# Antibody substitutions against a bacterial Fic family protein

The surface this antibody Fv covers on its target, a bacterial Fic family protein or one domain of it, is made of helices, a short strand and the loops beside them. Greasy side chains lie there alongside exposed backbone groups. Every structure and binding outcome here is computed, and none has been measured.

Target sequence: MTFPVSEQVTEQVKKLVKVLDKEMDRQEIQNKLGLSHRENFRSNYLKPALNVGFVEMTIPDKPNSSLQKYRLTILGKQLKGKL

Starting antibody: VH: QVQLVQSGAEVKKPGSSVKVSCKASGGSVINLVVSWVRQAPGQGLEWMGWILLIVGYTNYAQKFQGRVIITADESSNTAYMELNSLKSEDTAVYYCAKGDFYFQQRRGQYSAGGLDIWGQGTMVTVSS VL: DIVLTQTPLSLPVSLGDQASISCRSSQSLYDSGGPDNLHWYLQKPGQSPKLLIYKVSNRASGVPDRFSGSGSGTDFTLKISRVEAEDLGVYFCSQALLFSPYTFGAGTKLELK

Structure prediction before any mutation:
Amino acid sequence: MTFPVSEQVTEQVKKLVKVLDKEMDRQEIQNKLGLSHRENFRSNYLKPALNVGFVEMTIPDKPNSSLQKYRLTILGKQLKGKL
Amino acid sequence: QVQLVQSGAEVKKPGSSVKVSCKASGGSVINLVVSWVRQAPGQGLEWMGWILLIVGYTNYAQKFQGRVIITADESSNTAYMELNSLKSEDTAVYYCAKGDFYFQQRRGQYSAGGLDIWGQGTMVTVSS
Amino acid sequence: DIVLTQTPLSLPVSLGDQASISCRSSQSLYDSGGPDNLHWYLQKPGQSPKLLIYKVSNRASGVPDRFSGSGSGTDFTLKISRVEAEDLGVYFCSQALLFSPYTFGAGTKLELK
Repeated sequence: MTFPVSEQVTEQVKKLVKVLDKEMDRQEIQNKLGLSHRENFRSNYLKPALNVGFVEMTIPDKPNSSLQKYRLTILGKQLKGKL
Repeated sequence: QVQLVQSGAEVKKPGSSVKVSCKASGGSVINLVVSWVRQAPGQGLEWMGWILLIVGYTNYAQKFQGRVIITADESSNTAYMELNSLKSEDTAVYYCAKGDFYFQQRRGQYSAGGLDIWGQGTMVTVSS
Repeated sequence: DIVLTQTPLSLPVSLGDQASISCRSSQSLYDSGGPDNLHWYLQKPGQSPKLLIYKVSNRASGVPDRFSGSGSGTDFTLKISRVEAEDLGVYFCSQALLFSPYTFGAGTKLELK
């Protein structure tokens, strides 16, 4: 049995890193991943990617801002280059 | 759950080198941060360095800078620690251990969690 | 480097006693908006260290609730409400910030009187 819950760099995180280019809002990323369920996207893709530091918010002081966008961190770019 | 299994004990001469392996099972090593920690007989724990395996980023303790090399082999799910120019005071049990890492969005900075999975340890004895 | 000073270095107890171990950091371990970056390990004779408490007060998986951690900034404490035989061994505090040396206290040996 694998232990996917304890892995920080999941396949979902890798998929998000692959599709993230420049700065994208939540809806753009979710659409590019082909995901229809917002909570599945938030819980399994976006939040984990933010927590492990491959993705960063452009407005971190206002996490719920309607202007919020997301971009790869330096380590996120390194990961993307290896995928 | 990830398990870390280390290579066997080694006896070395001063001036030589040792390379200890740390193989992960139950998960991919590539997705982990691996630290190397040693413990001389009757002494405390001494951190040597870590590697973020998925990108190959390393950080070494100043005491070991220039003597230690931490690497990983993605295809074999294995991390390695090589210590060069061995001295008698390098006699110790060498552990690999897994830790999580987190990015604090407001700080723009990484922080580490605790080392939650440890290998069984590898005794390295350096004697003339 | 950040120095962690543990006291006491040896703590003799009877089973059932409350035990308290201190860890003092040479620099603040404050981690902006979250728990400080201070962890506790137990090492039993002949075994690898085992994570006990992470980020000051969070018990690792399988750790009994008789273990608790507290503190902030430079001063941290591990408490055992009722010492059991399986709790004997050496306790280490540690800290890690990415891009900083990971350091350990010298250890506190919890042993029977």

H: and L: mark the antibody's heavy and light chains, each numbered sequentially, and residues without a prefix belong to the target. Each round is built on the running best and compared with it.

## Round 1: H:G26L + H:F103P

What happens with leucine in CDR-H1 and proline in CDR-H3?

The result is a large predicted loss, with no reliable bound structure. H:Gly26 had no lasting contact, but H:Phe103 lay against Gly53 and Thr73 and made a backbone-to-backbone hydrogen bond with Asn51. Proline lacks both the aromatic ring and a backbone NH, so it is the likelier cause, though the two substitutions are not separated.

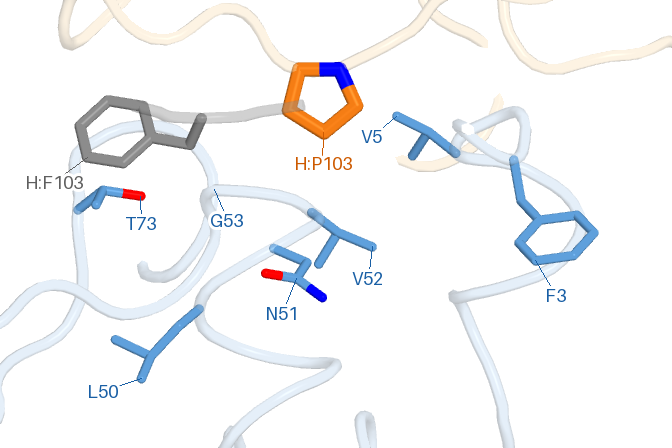
H:F103P near the target's Asn51, Gly53 and Thr73, with the old side chain gray, the new one orange and target residues blue. Here and below, any dashes link polar atoms that lie close in one sampled model; the text follows the consensus of the predictions, so the two can differ.

## Round 2: H:V55L + H:D100G

How does the design fare with a longer side chain in CDR-H2 and a trimmed one in CDR-H3?

Predicted binding is about the same. H:Leu55 keeps valine's contacts with Gln78 and Leu79 and reaches Leu75 too. H:Asp100 rested against Gln8, whereas glycine only grazes Ser6. The pose shifts, and H:Tyr57 gains a hydrogen bond to Gln78. These changes may offset one another, and neither substitution is kept.

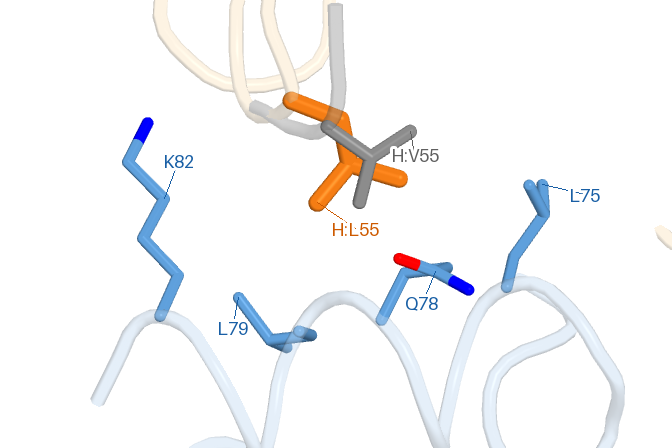
H:V55L beside the target's Leu75, Gln78 and Leu79.

## Round 3: H:Q105S + H:Y110G

What follows from shortening two CDR-H3 side chains?

A large predicted loss follows, and the complex can no longer be modelled with confidence. H:Gln105 hydrogen-bonded to the backbone of Leu50, Val55 and Met57. H:Tyr110 bonded to the backbone of Gly53 and leaned on Leu75. Serine is probably too short to replace the amide, and glycine has no side chain to offer.

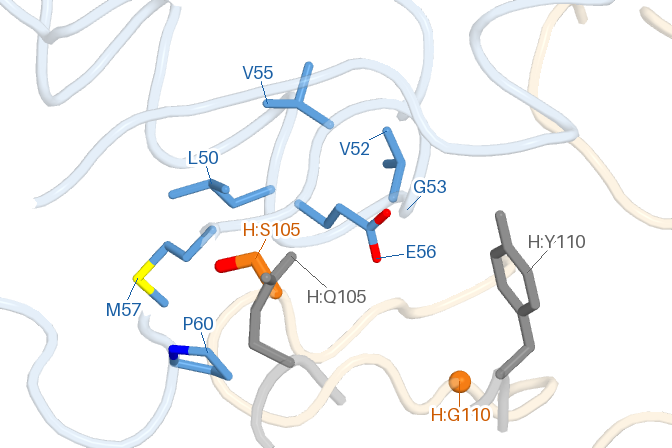
H:Q105S + H:Y110G laid onto the earlier pose, near the target's Leu50, Gly53, Val55 and Met57.

## Round 4: H:V55L + H:G108R

And if the CDR-H2 leucine is paired with an arginine in CDR-H3?

This pair brings a predicted gain and becomes the running best. In a shifted pose, H:Leu55 again adds Leu75 to its contacts. Where glycine had no steady partner, H:Arg108 forms a salt bridge with Glu56, hydrogen-bonds to the backbone of Met57 and lies against Pro60. Those contacts plausibly outweigh the like charge of nearby Arg71, although the arginine is never tested alone.

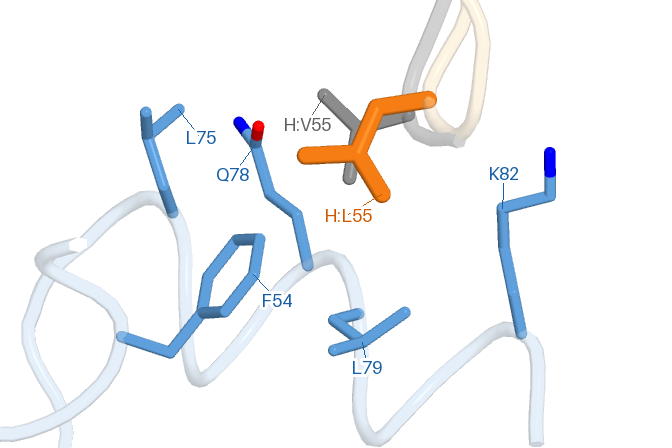
H:V55L with the target's Phe54, Leu75, Gln78 and Leu79.

## Round 5: H:Y57T + H:S111Y

What comes of removing a tyrosine from CDR-H2 and adding one to CDR-H3?

Another predicted gain results, and both substitutions are carried forward. H:Tyr57 touched Leu75, while the smaller threonine hydrogen-bonds to Gln78, a suitable partner for its hydroxyl. Neither residue at H:111 has a steady contact. The pose moves, and H:Asp100 and H:Phe101 let go of Gln8, so the contacts explain the gain only in part.

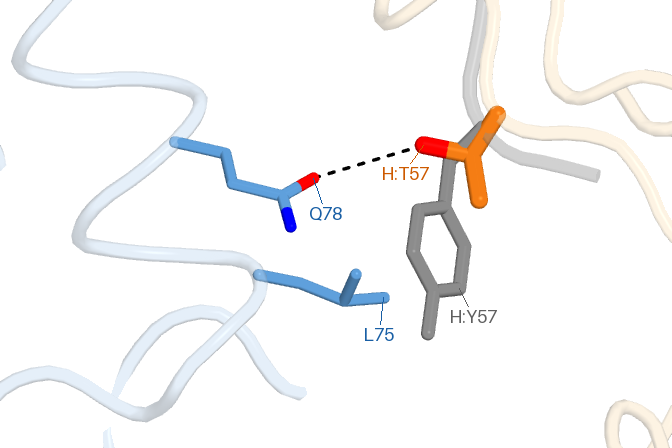
H:Y57T next to the target's Leu75 and Gln78.

## Round 6: H:Q105S + H:Y110G

How does this pair behave in the updated antibody?

Again the predicted loss is large, with no trustworthy pose. The same backbone bonds are at stake, and H:Tyr110 by now also hydrogen-bonds to Thr73. The substitutions gathered since round 3 apparently cannot compensate.

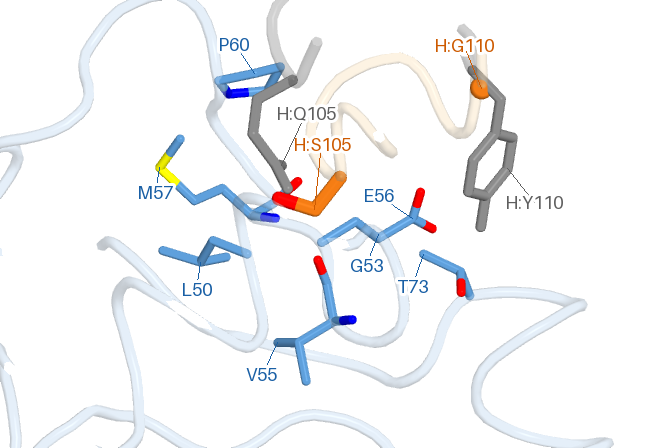
H:Q105S + H:Y110G laid onto the earlier pose, near the target's Gly53, Val55, Met57 and Thr73.

## Round 7: H:Y102G + H:A112L

What if CDR-H3 gives up a ring and acquires a leucine?

The prediction hardly changes, and the running best stays. H:Tyr102 only brushed Asn51, and glycine brushes Asn51 and Val52. Position H:112 has no steady contact either way, while H:Ile54 slips off Leu79. Both substituted sites seem peripheral in this design.

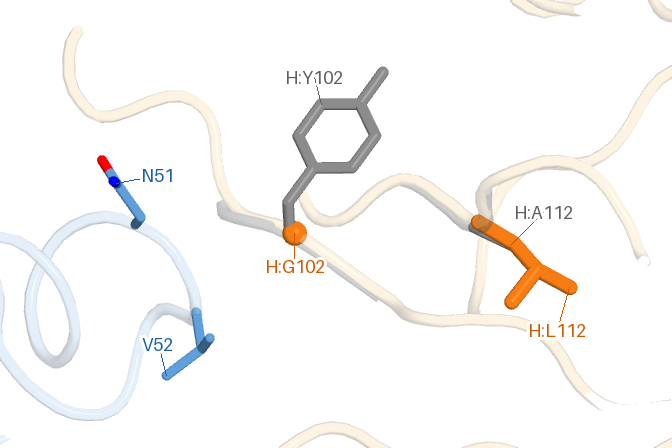
H:Y102G + H:A112L with the target's Asn51 and Val52.

## Round 8: H:L52I + H:F101Y

What do a leucine isomer in CDR-H2 and an extra hydroxyl in CDR-H3 do?

They leave predicted binding roughly level and are not retained. H:Ile52 meets Leu75 just as leucine did. H:Tyr101 keeps phenylalanine's contact with Val52, hydrogen-bonds to its backbone, and also reaches Val5 and Leu75. Extra contacts do not always improve a prediction.

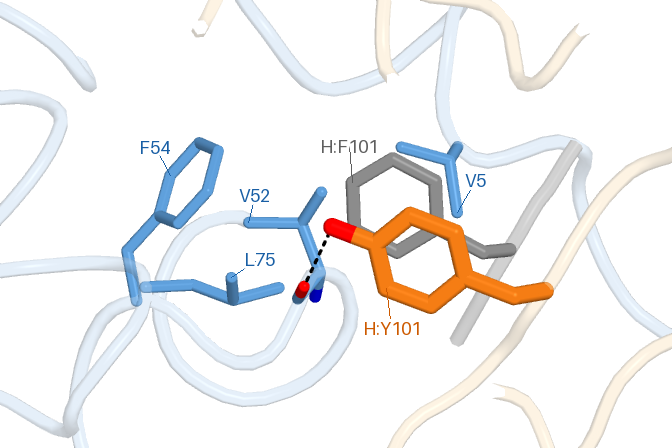
H:F101Y among the target's Val5, Val52, Phe54 and Leu75.

## Round 9: H:F101Y + H:Y110A

How does that tyrosine fare alongside an alanine at H:110?

This time there is a predicted loss. H:Tyr101 still bonds to Val52, but alanine gives up the contacts of H:Tyr110 with Gly53, Thr73 and Leu75. H:Phe103 also leaves Thr73, and H:Arg106 loses a salt bridge with Asp61, although H:Asn31 gains a bond to the backbone of Glu7. Since H:F101Y was tolerated in round 8, the alanine is probably responsible.

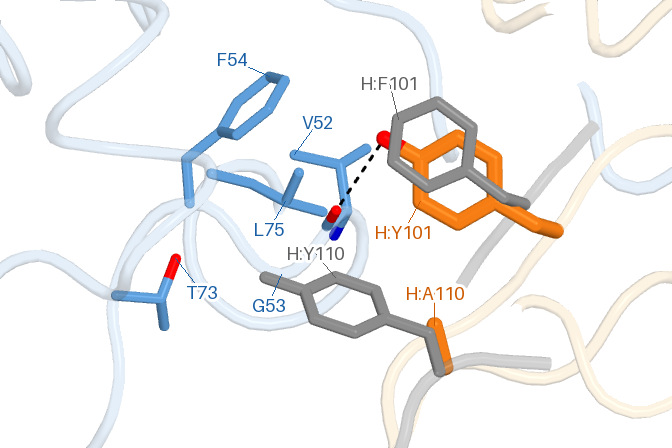
H:F101Y + H:Y110A by the target's Val52, Gly53, Thr73 and Leu75.

## Round 10: H:I54V + H:F103I

What is the effect of smaller hydrophobic residues in CDR-H2 and CDR-H3?

The predicted loss is large, and no dependable pose emerges. H:Ile54 touched Val9 and Leu79, with a backbone hydrogen bond to Lys82. Unlike proline, isoleucine at H:103 could still bond to Asn51, which hints that the flat ring over Gly53 matters. Both rounds altering H:103 carry a second substitution, however.

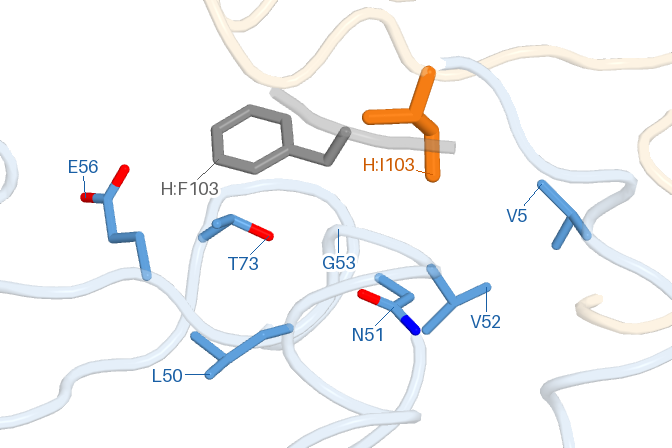
H:F103I near the target's Asn51, Gly53 and Thr73.

## Round 11: H:I54L + H:F101K

What about leucine at H:54 with lysine at H:101?

Here too a large predicted loss leaves no convincing complex. H:Phe101 sat against Val52, and a charged lysine probably suits that greasy spot poorly. Leucine's different branching could also disturb the fit of H:54 against Val9 and Leu79.

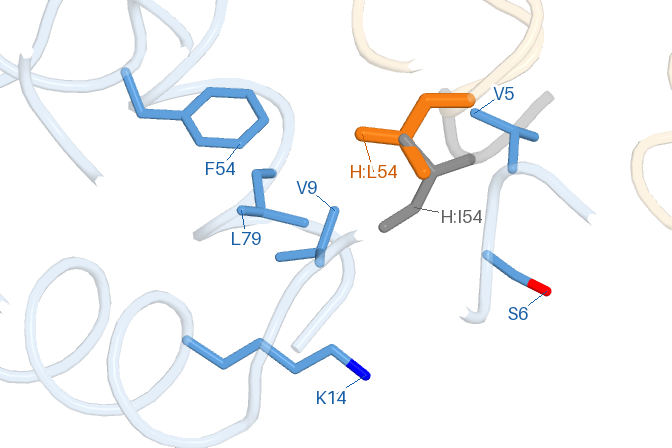
H:I54L near the target's Val9, Phe54 and Leu79.

## Round 12: H:F101N + L:F99Y

How do more polar residues do in CDR-H3 and CDR-L3?

They produce a large predicted loss. H:Asn101 scarcely reaches Val52, where the ring had rested. L:Tyr99 trades phenylalanine's contact with Leu75 for a hydrogen bond to Gln78, and in the shifted pose H:Thr57 loses its own bond to that residue. Together with rounds 8 and 11, this suggests that H:101 favors an aromatic ring.

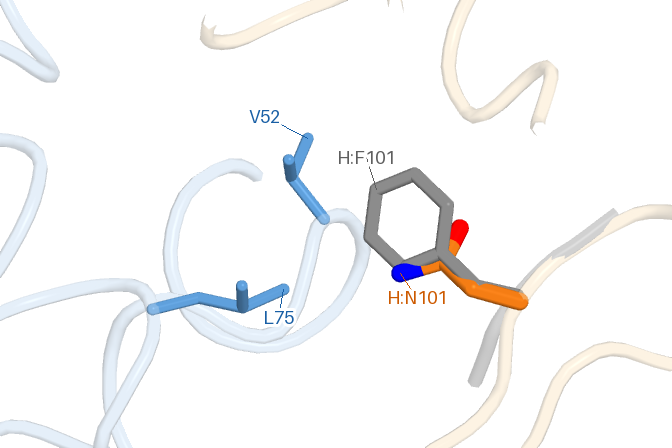
H:F101N with the target's Val52 and Leu75, the old binder laid onto the new pose.

## Round 13: H:L52V + H:Y102R

Where do a valine in CDR-H2 and an arginine in CDR-H3 lead?

They lead to a predicted loss, despite a new hydrogen bond from H:Arg102 to Asn51. H:Val52 no longer reaches Leu75, which both leucine and isoleucine touched. That missing contact may be the cost, though the added charge could also contribute.

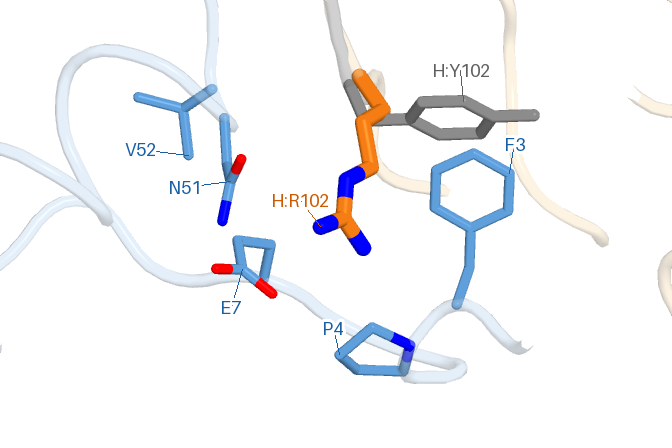
H:Y102R near the target's Phe3, Glu7 and Asn51.

## Round 14: H:V29S + L:D31R

What happens when CDR-H1 and CDR-L1 change at sites with no steady target contact?

The outcome is a predicted gain, making this the running best. H:Ser29 just skims Val5, and L:Arg31 has no lasting partner. Elsewhere, H:Ile30 gains Val5, H:Phe101 moves from Val52 to Leu75, and H:Ile54 leaves Leu79. The benefit may be indirect, as the new side chains' contacts do not explain it.

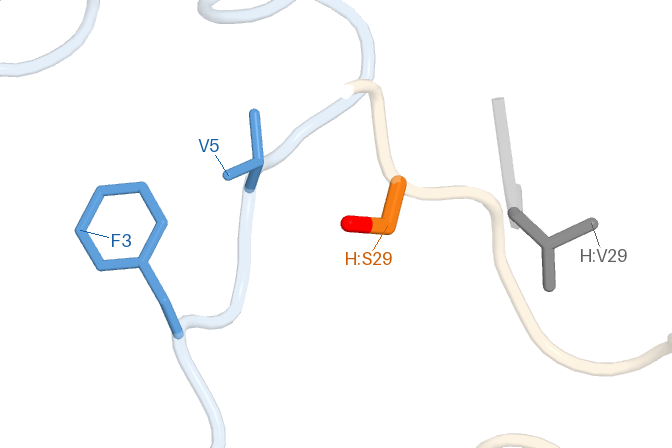
H:V29S near the target's Phe3 and Val5, the old binder laid onto the new pose.

## Round 15: H:I30F + H:L55I

How does a ring in CDR-H1 combine with isoleucine in CDR-H2?

The combination gives a predicted loss. H:Ile30 nestled among Val5, Thr10, Val13, Val52 and Phe54, whereas phenylalanine holds none of them, perhaps being too bulky. H:Ile55 keeps leucine's contacts and adds Phe54 and a backbone bond to Lys82. As the pose shifts, H:Phe101 exchanges Phe54 for Val52, and H:Gln105 stops resting against Leu50. The vacated pocket is the likelier cause.

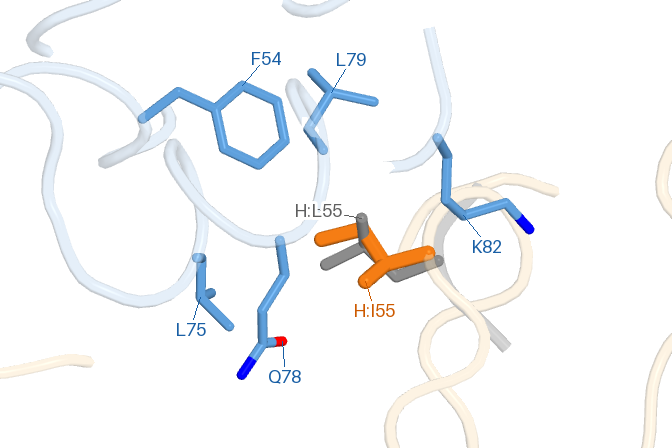
H:L55I beside the target's Phe54, Leu75, Leu79 and Lys82.

## The best design

The round 14 antibody is the overall best, with a confidently modelled interface and a large predicted gain over the start. It carries H:V29S + H:V55L + H:Y57T + H:G108R + H:S111Y + L:D31R.

Final antibody: VH: QVQLVQSGAEVKKPGSSVKVSCKASGGSSINLVVSWVRQAPGQGLEWMGWILLILGTTNYAQKFQGRVIITADESSNTAYMELNSLKSEDTAVYYCAKGDFYFQQRRRQYYAGGLDIWGQGTMVTVSS VL: DIVLTQTPLSLPVSLGDQASISCRSSQSLYRSGGPDNLHWYLQKPGQSPKLLIYKVSNRASGVPDRFSGSGSGTDFTLKISRVEAEDLGVYFCSQALLFSPYTFGAGTKLELK

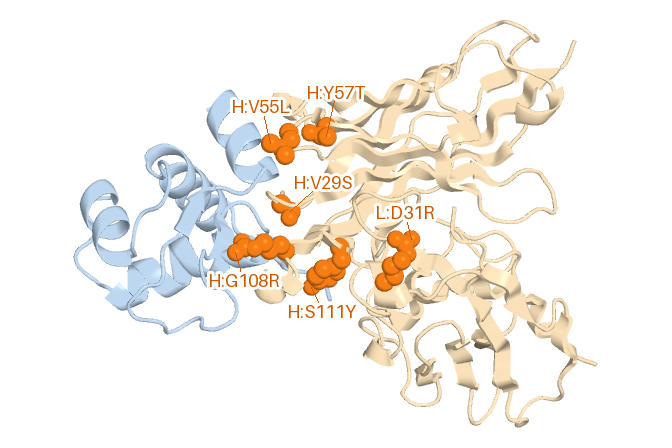
The whole final complex, with the target pale blue, the binder pale orange and side chains that differ from the start as orange spheres.

## What this target wants

The predictions favor a CDR-H3 that grips the exposed backbone from Leu50 to Met57. That means phenylalanine at H:103 over Gly53, glutamine's long amide at H:105, and tyrosine at H:110 bonding to Gly53 and Thr73. Arginine at H:108 adds a partner for Glu56.

On the hydrophobic surfaces, they favor isoleucine at H:30 in the pocket around Val13 and Phe54, and an aromatic ring at H:101. Leu75 is met by leucine at H:55 and phenylalanine at L:99, while threonine at H:57 bonds to Gln78.

They argue against shortening H:105 or H:110, replacing the ring at H:103, enlarging H:30, or putting a charged or small polar residue at H:101. Shrinking H:52 and altering H:Ile54 also accompany predicted losses. Because substitutions always come in pairs, each single-position preference remains an inference.